# An antibody interface on a cupin domain from Burkholderiales

The surface covered by the binder combined β-strands, bearing both charged and hydrophobic side chains, with several neighbouring loops. It belonged to a cupin type-2 domain-containing protein from Burkholderiales, and the binder was an antibody Fv of 235 residues. All structures described here were predicted by computation, and all outcomes were calculated from their interfaces rather than measured.

Target sequence: MDAARKQGQSGAVYDIVSRVRLVEERNYRVTQITMQGDQRSPWHVHTEIEDLFYITAGVLRITQHNPPETREIHAGESFSIQAKRPHFIEVADKRTVSFLLIQGYGQCDFNVVEDPNQPMTNGDT

Starting design: VH: QVQLVESGPALVKPTQTLTLTCSFSGFSSKKNYLGISWIRQPPGKALEWLALINFYGNKFYSSSLKTRLTISKDTSKSQVVLTMTNMDPVDTATYYCARQNDDFLTSDASLALWGRGTLVTVSS VL: QPVLTQPPSASGTPGQRVTISCSGSSSILENFDVSWYQQVPGTAPKLLIYGSFYRSSGVPDRFSGSKSATSASLAISGLQSEDEADYYCAAADVGGGYSQVFGGGTKLTVL

In silico complex, binder last:
Amino acid sequence: MDAARKQGQSGAVYDIVSRVRLVEERNYRVTQITMQGDQRSPWHVHTEIEDLFYITAGVLRITQHNPPETREIHAGESFSIQAKRPHFIEVADKRTVSFLLIQGYGQCDFNVVEDPNQPMTNGDT
Amino acid sequence: QVQLVESGPALVKPTQTLTLTCSFSGFSSKKNYLGISWIRQPPGKALEWLALINFYGNKFYSSSLKTRLTISKDTSKSQVVLTMTNMDPVDTATYYCARQNDDFLTSDASLALWGRGTLVTVSS
Amino acid sequence: QPVLTQPPSASGTPGQRVTISCSGSSSILENFDVSWYQQVPGTAPKLLIYGSFYRSSGVPDRFSGSKSATSASLAISGLQSEDEADYYCAAADVGGGYSQVFGGGTKLTVL
């Protein structure tokens, strides 16, 4: 990530184009999400729920660990992430991706974790 | 066991600049993956959000106070620093730092872990 | 102008059920999670409810949260004297750039 890109991330609302909650219940939710450019989630894990992605436009790249896996999911396709697997999502081609995120069944949480693929660095910034 | 500790307490004079430090410890690594917010509470009044530095390093400020606030992270010292310029007696409050969840997918902005708070008094 | 509105006070007797409301615009409450905080006087706030519905670790199951398009509620069943505190709701607001907003707080008295 070069310095010019770091400057372009300032001020974005969670670094996401749009988020619309379509369904919200205690044990599941459905959210419509649009991301573009270099937008991505942090590495994170859910303790109870699964994530089901259904891509409506563009290409989403999903990277998981335990074990390591990377997939690109195209429009009309779906992919699910099991509870307790560390993962992050990103826009695959620097353009725009839109998808439904279905989360459940169970209590939703969001636990940011250390990138399992990066060596630990001390004070490098 | 994770802890957040605000610097202070502080006594400042009107027009002076306040600098507060949130020191964090007990995390399993020295990673920059913490979202830290500052919140203040004038005596007997409601909580007021001031600023956030998220785990990406993006910075967000209360719209009414944004010209007076600067937030930064010093990862070498495991600290987040808030600077507030041109202090006035109405800014007298307890100032808290708190770990903010930063779930851009589900919009969870909850403050899961709070420091004990530090009293800042602004008087002539 | 508060974005989230709470009653300034609420009261009940031990054993009763008390509900504290948090009103806001649908653009915030439909799209963003609500959190609830308990503040015992002289102490820092403590997270009670996150994700609009979920109890934080160590919070008794007599605390519960719910949400509709324009309102969120904290319910306390089996009211106990130690529940006497100030209660705040909070949510993200993105109408003019990212911010977080708190309700004005509700002082709960246990009679």
């Amino acid at each position: 990530m070069d310095a010019a890109r770091k400057q372009g991330q300032s001020g974005a609302v969670y670094d996401i184009v749009s988020r619309v909650r379509l369904v919200e219940e205690r044990n599941y939710r459905v959210t419509q999400i649009t991301m573009q450019g270099d937008q991505r989630s942090p590495w994170h894990v859910h303790t109870e729920i699964e994530d089901l992605f259904y891509i409506t436009a563009g290409v989403l790249r999903i990277t998981q660990h335990n074990p390591p896996e990377t997939r690109e999911i195209h429009a009309g396709e779906s992919f699910s992430i099991q509870a307790k697997r560390p993962h992050f999502i990103e826009v695959a081609d620097k353009r725009t991706v839109s998808f439904l995120l279905i989360q459940g069944y169970g209590q939703c949480d969001f636990n940011v974790v250390e990138d399992p693929n990066q060596p630990m660095t001390n004070g490098d910034t | 066991q994770v802890q957040l500790v605000e610097s202070g307490p502080a006594l400042v004079k009107p027009t002076q600049t306040l600098t507060l430090t949130c020191s964090f410890s007990g995390f399993s690594s020295k990673k920059n993956y913490l979202g830290i917010s500052w919140i203040r509470q004038p005596p007997g009044k409601a909580l007021e959000w001031l600023a956030l530095i998220n785990f990406y390093g993006n910075k967000f400020y209360s719209s009414s106070l944004k010209t007076r606030l600067t937030i930064s992270k010093d990862t070498s010292k495991s600290q987040v620093v808030l600077t507030m310029t041109n202090m006035d007696p109405v800014d007298t409050a307890t100032y808290y730092c708190a770990r903010q969840n930063d779930d851009f997918l589900t919009s969870d902005a909850s403050l899961a872990l709070w420091g004990r708070g530090t009293l800042v008094t602004v008087s002539s | 102008q508060p974005v989230l509105t709470q009653p300034p006070s609420a009261s009940g007797t031990p054993g009763q059920r008390v509900t504290i409301s948090c009103s806001g615009s649908s653009s915030i409450l439909e799209n963003f999670d609500v959190s609830w905080y308990q503040q015992v006087p002289g102490t820092a706030p403590k997270l009670l409810i996150y994700g609009s519905f979920y109890r934080s670790s160590g919070v008794p199951d007599r605390f519960s949260g719910s949400k509709s398009a324009t309102s969120a509620s904290l319910a306390i069943s089996g009211l106990q004297s130690e529940d006497e505190a100030d209660y705040y709701c909070a949510a993200a607001d993105v109408g003019g750039g990212y911010s977080q907003v708190f309700g004005g707080g509700t002082k709960l008295t246990v009679l």

Binder residues carry the prefix H: or L: for the heavy or light chain, and target residues have no prefix. Numbering is sequential along each chain and follows no antibody scheme.

In the starting model, CDR-H3 lay against the target's strands, with H:F104 touching I16, M35 and nearby loop residues, and H:L105 touching I33, I89 and L101. CDR-H2 met the loops around D15 and P42, while CDR-L2 covered E24 to R26, Q107 and C108. Each candidate was made from the best design so far and compared with it.

## CDR-H3 and the adjoining light-chain loops

The H:L105E/L:Y54S variant was predicted to lose much of its affinity. H:L105 had occupied a hydrophobic site, and L:Y54 had rested on Q107 and C108 while hydrogen bonding to the backbone of R26 and C108. The candidate could not be placed reliably on the target, so its new contacts were unknown. Burying a carboxylate among aliphatic side chains is generally costly, and serine lacks the reach of tyrosine, so either substitution could have been responsible.

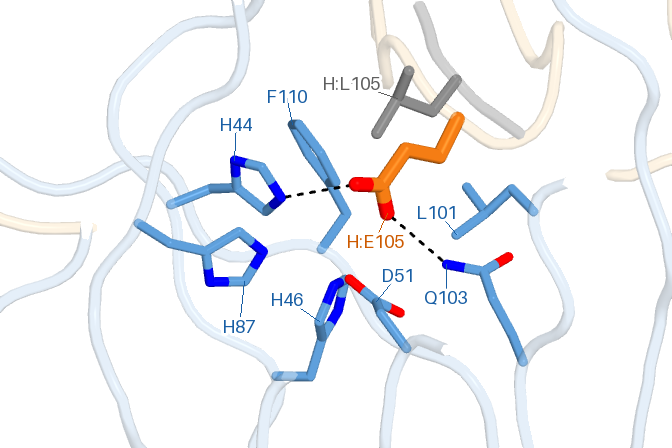
H:L105E near target H44, H46, L101 and F110, with the old side chain in gray, the new one in orange and the target's residues in blue. Dashes in these pictures mark polar contacts in a single prediction; the text goes by what most predictions agree on, which may be fewer bonds.

Once H:T106V was introduced, the design became a far weaker binder in the prediction. The backbone of H:T106 had formed a hydrogen bond with R21, and no dependable pose emerged for the variant. Valine retains that backbone and is almost the same size, so the original contact did not explain the loss. The position may have needed the polarity of the threonine hydroxyl, perhaps to maintain the shape of the loop.

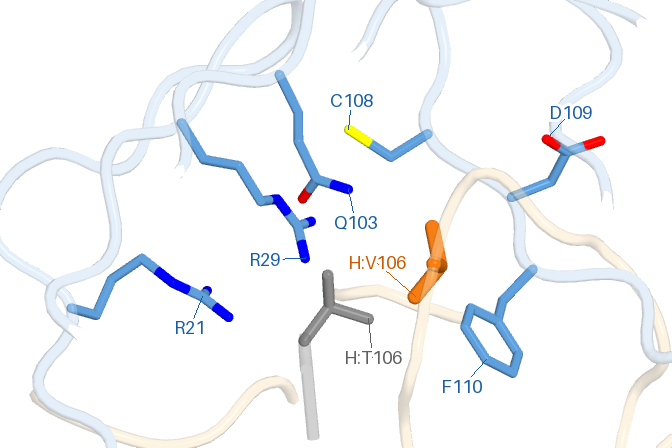
H:T106V laid onto the earlier design's pose, with target R21, R29, Q103 and F110.

For H:D102E/H:L105R, the computed result was a severe setback. H:D102 had lain against Y14 and H:L105 against I33, I89 and L101, but the new complex was too uncertain to interpret. Like the earlier glutamate, arginine brought a charge to a hydrophobic site, a plausible liability whose effect could not be separated from that of lengthening H:D102.

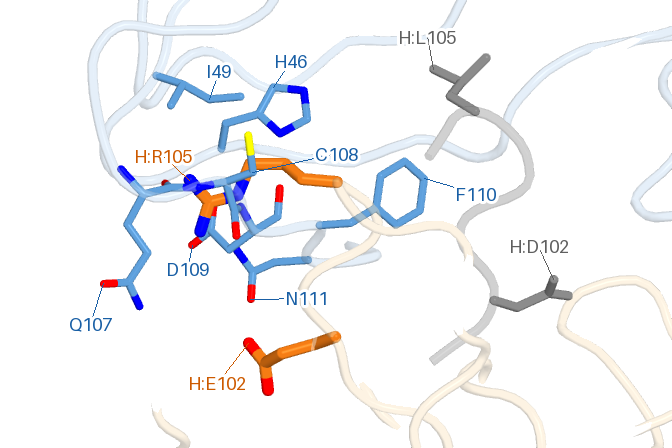
H:D102E/H:L105R superimposed on the earlier design's pose, with target H46, I49 and Q107 to N111.

Set against the best design so far, the L:Y54L variant showed greatly inferior predicted binding. No reliable bound arrangement was obtained. Leucine is hydrophobic but has neither the flat ring that had covered Q107 and C108 nor a hydroxyl to offer the target backbone. Because this substitution stood alone, it suggested that hydrophobicity was insufficient at this position.

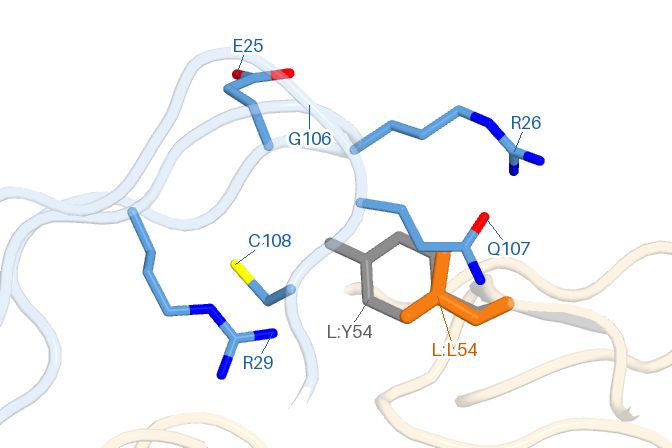
L:Y54L placed on the earlier design's pose, beside target R26, Q107 and C108.

Put simply, H:D102K was predicted to make the binder hold the target far less tightly. The aspartate had contacted Y14, whereas the lysine variant had no well-defined pose. The substitution both lengthened the side chain and reversed its charge, in a loop that bound near R19 and R21. Crowding and electrostatic repulsion were therefore both possible causes.

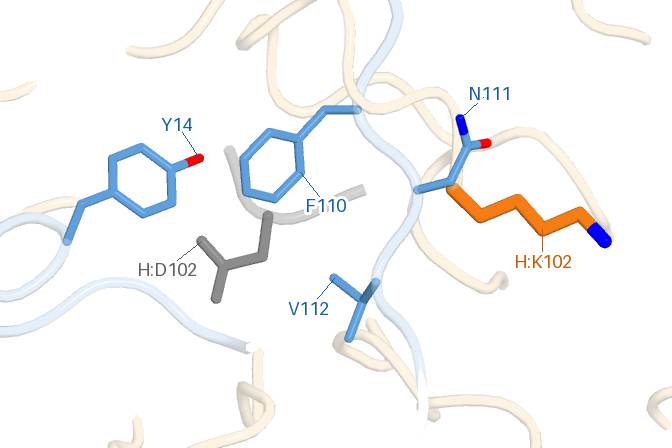
H:D102K overlaid on the earlier design's pose, with target Y14, F110, N111 and V112.

The L:N31L/L:F53Y variant suffered a large loss of predicted affinity. L:N31 had hydrogen bonded to the backbone of R21, and L:F53 had lain across E24, E25 and R26. The modelling gave no trustworthy placement for their replacements. A leucine side chain cannot form the asparagine's hydrogen bond, and the added tyrosine hydroxyl may have been hard to accommodate, but neither effect was isolated.

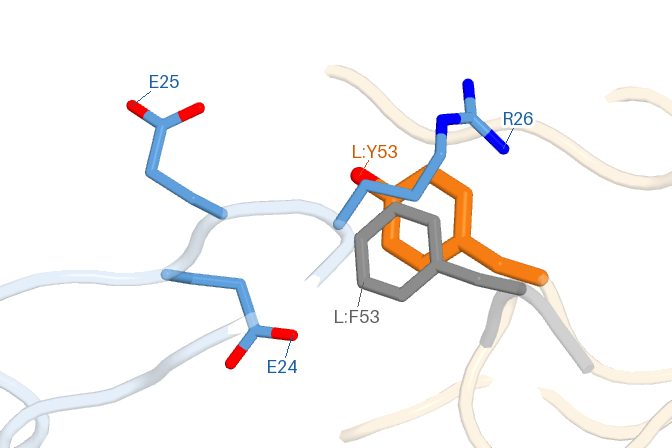
L:F53Y beside target E24, E25 and R26.

## CDR-H1 and CDR-H2 on the target's loops

With H:K31R introduced, the modelled binder became neither tighter nor weaker. The lysine had made no persistent contact with the target, while the arginine reached M120. Elsewhere, H:Y56 gained contact with P42 but lost its contact with D15 and its hydrogen bond to the R40 backbone. These changes apparently offset one another or mattered little, and the substitution was not retained.

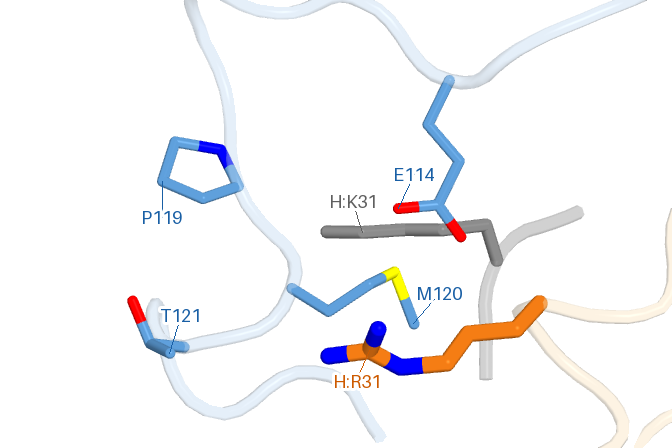
H:K31R with target E114, P119, M120 and T121.

H:Y56V amounted to a neutral change in predicted binding. The tyrosine had touched D15 and bonded to the backbone of R40, whereas the smaller valine rested against Y14. This tolerance suggested that the tyrosine's contacts were dispensable or replaceable. The starting design remained the best so far.

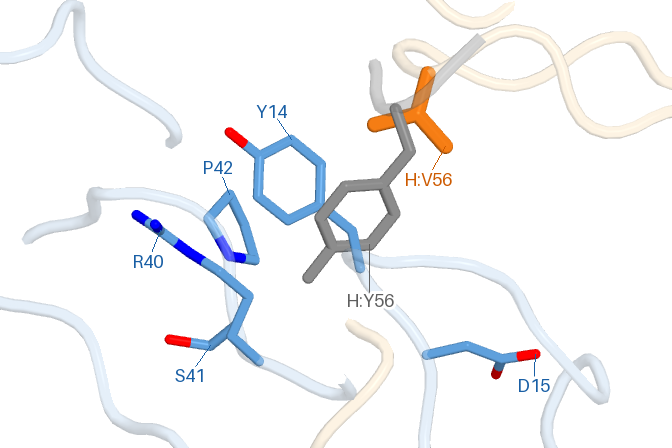
H:Y56V among target Y14, D15, R40, S41 and P42.

## The aromatic pair of CDR-L2

When the L:F53A variant was compared with the best design so far, its computed binding proved far inferior. The phenylalanine had covered E24 to R26 and formed a backbone hydrogen bond with R26, and the variant could not be positioned with confidence. Since alanine could in principle preserve the backbone bond, the missing ring was the likelier cause. Even charged side chains such as these offer methylene groups on which a ring can rest.

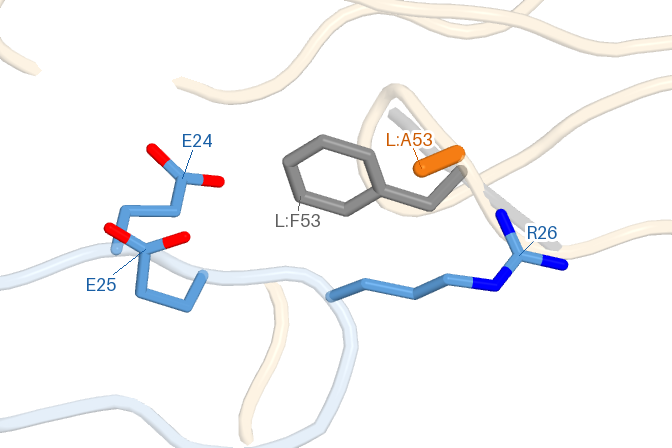
L:F53A laid onto the earlier design's pose, next to target E24, E25 and R26.

In short, L:Y54H was expected to make the binder stick much less tightly. Without a reliable model of the complex, it was unclear whether any of the tyrosine's contacts with R26, Q107 and C108 survived. Histidine is aromatic and can form hydrogen bonds, but it is shorter and more polar. Together with the leucine result, this suggested that the site favored tyrosine's combination of ring size, reach and hydroxyl.

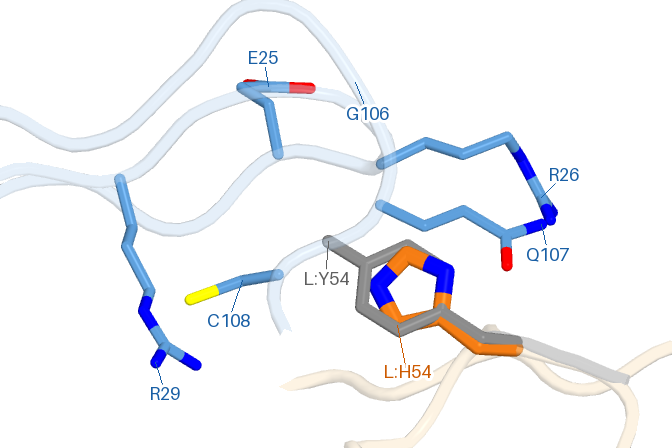
L:Y54H with target E25, R26, R29 and G106 to C108.

## The interface margins at CDR-H1 and CDR-L3

The H:S29A variant kept roughly the same predicted affinity. The serine had only grazed E114 and M120, and the alanine made no lasting contact. The pose shifted, and H:Y56 again exchanged D15 and R40 for P42. The serine hydroxyl thus appeared to contribute little, and the substitution was not carried forward.

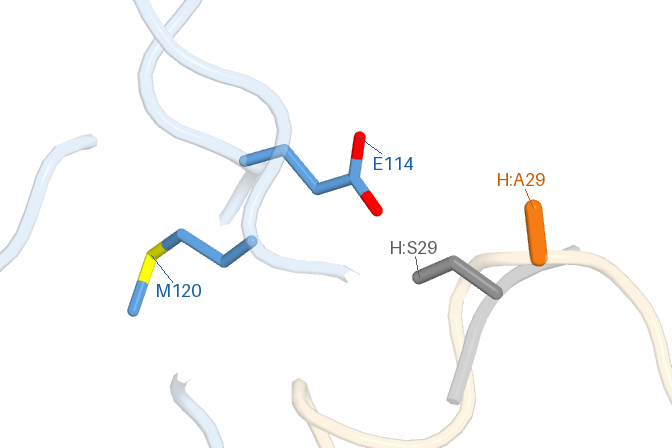
H:S29A with target E114 and M120.

Once L:V94D was introduced, the design was predicted to become a tighter binder. The valine had touched V13, but the aspartate had no consistent partner, so local contacts did not explain the gain. As the pose shifted, H:Y56 left D15 and the R40 backbone for Y14 and P42, while H:F104 moved from Y14 to D15. The benefit may have come from this resettling, or from placing a polar side chain at the edge of the interface. This candidate became the best design so far.

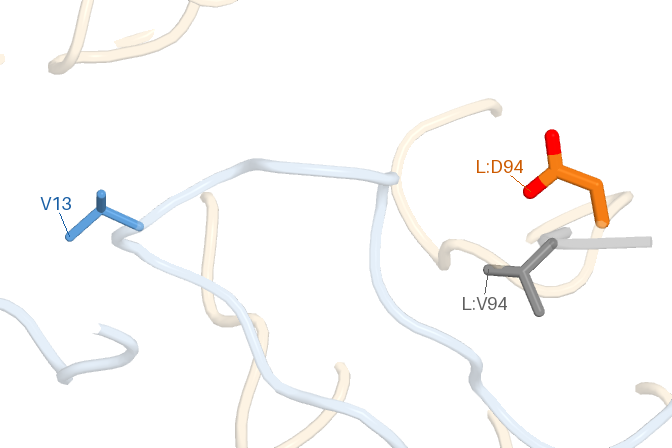
L:V94D and target V13.

## The target's strands and N-terminal loop

The computed outcome for H:L105Y/L:D33G was an improvement. In the best design so far, H:L105 had touched I89 and F110. Tyrosine kept these contacts, extended to I33 and L101, and both touched and hydrogen bonded to H44. An uncharged ring with a polar tip plausibly suited a hydrophobic site bordered by histidine in a way that glutamate and arginine had not.

On the light chain, glycine gave up the salt bridges of L:D33 to R21 and R29 and only brushed R21 and E24, but it also removed a negative charge from beside E24. In the shifted pose, H:D103 formed a salt bridge with R29 and H:F104 gained Y14 and M35, while H:T106 lost backbone hydrogen bonds to R21 and R29. Neither substitution could be credited alone, and both were carried forward alongside L:V94D.

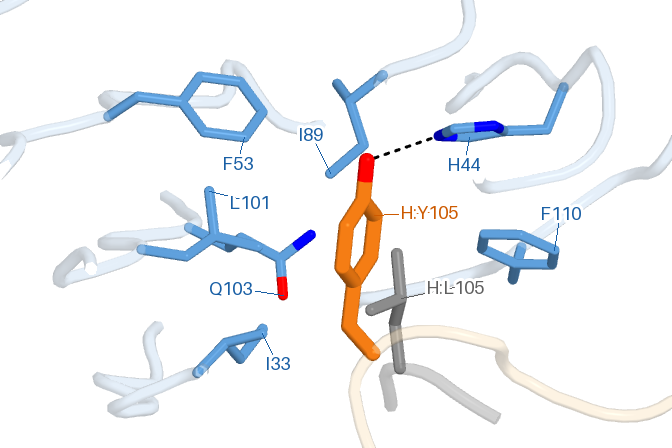
H:L105Y among target I33, H44, I89, L101 and F110.

Against this new best design, the H:N58K variant showed superior predicted binding. The asparagine had hydrogen bonded to D15 in the starting model, but by this stage it made only a glancing contact with S10. Lysine formed a salt bridge with D15, and its length and complementary charge probably accounted for the gain. The pose also moved, bringing H:F60 and H:D102 onto V13 and H:F104 onto I89, although L:Y54 lost its bond to the R26 backbone. The substitution was retained.

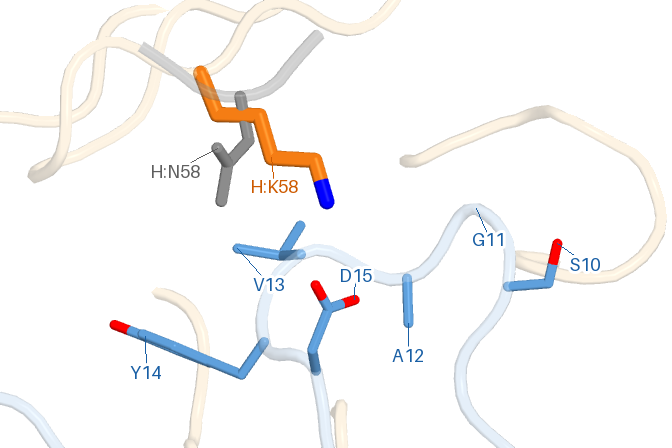
H:N58K alongside the target segment from S10 to D15.

Put simply, H:D102E made the modelled binder hold the target less tightly. The aspartate had contacted V13 and Y14, with a backbone hydrogen bond to Y14. Glutamate additionally touched G11, bonded to the backbone from A12 to Y14 and formed a salt bridge with R19, while H:N54 gained a bond to the A12 backbone. However, the accompanying shift separated H:Y33 from E114 and H:F55 from P42 and V112, and brought H:D108 near the like charge of E24. The longer side chain seemed to gain local contacts at the expense of the wider fit, and it was not kept.

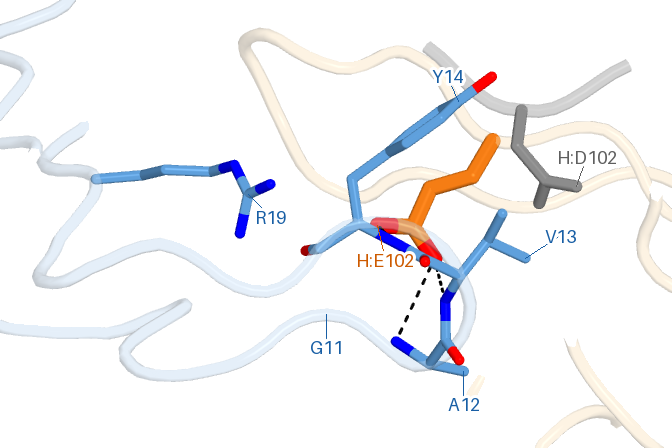
H:D102E with target G11, A12, V13, Y14 and R19.

## The interface as a whole

The best design overall carried H:N58K/H:L105Y/L:D33G/L:V94D. Its interface was modelled with confidence, and its predicted binding was far better than that of the starting design.

Final design: VH: QVQLVESGPALVKPTQTLTLTCSFSGFSSKKNYLGISWIRQPPGKALEWLALINFYGKKFYSSSLKTRLTISKDTSKSQVVLTMTNMDPVDTATYYCARQNDDFYTSDASLALWGRGTLVTVSS VL: QPVLTQPPSASGTPGQRVTISCSGSSSILENFGVSWYQQVPGTAPKLLIYGSFYRSSGVPDRFSGSKSATSASLAISGLQSEDEADYYCAAADDGGGYSQVFGGGTKLTVL

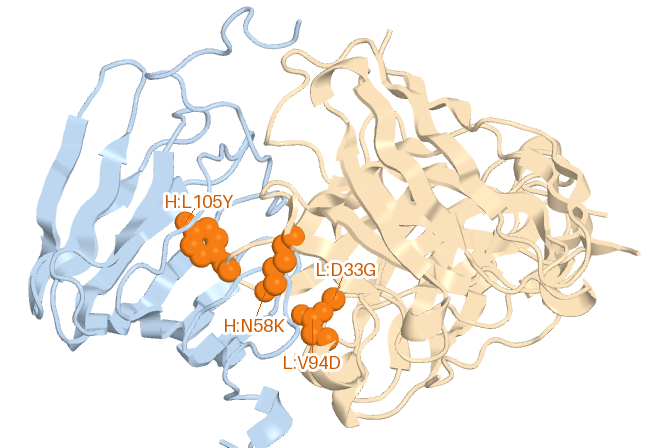
The whole final complex, with the target in pale blue, the binder in pale orange and the side chains that differ from the start as orange spheres.

The predictions favored an aromatic core in CDR-H3, with H:F104 spread over a surface including Y14, I16, M35 and P42, and H:Y105 lying among I33, I89, L101 and F110 while bonding to H44. Around this core, they favored threonine at H:106 and the short aspartate at H:102. On the light chain, phenylalanine at L:53 and tyrosine at L:54 were preferred for covering E24 to R26, Q107 and C108.

Complementary charges completed the favored model, pairing H:K58 with D15, H:D103 with R29, H:D108 with R21 and L:K67 with E24, although only the first pair was probed directly. Aspartate was preferred to valine at L:94, where it finally rested against A12, and glycine at L:33 was supported only in combination with H:Y105. H:29, H:31 and H:56 tolerated the substitutions tried without benefit. The predictions argued against smaller side chains at the CDR-L2 aromatic pair, valine at H:106, longer side chains of either charge at H:102 and, on the less certain evidence of paired substitutions, a charge at H:105.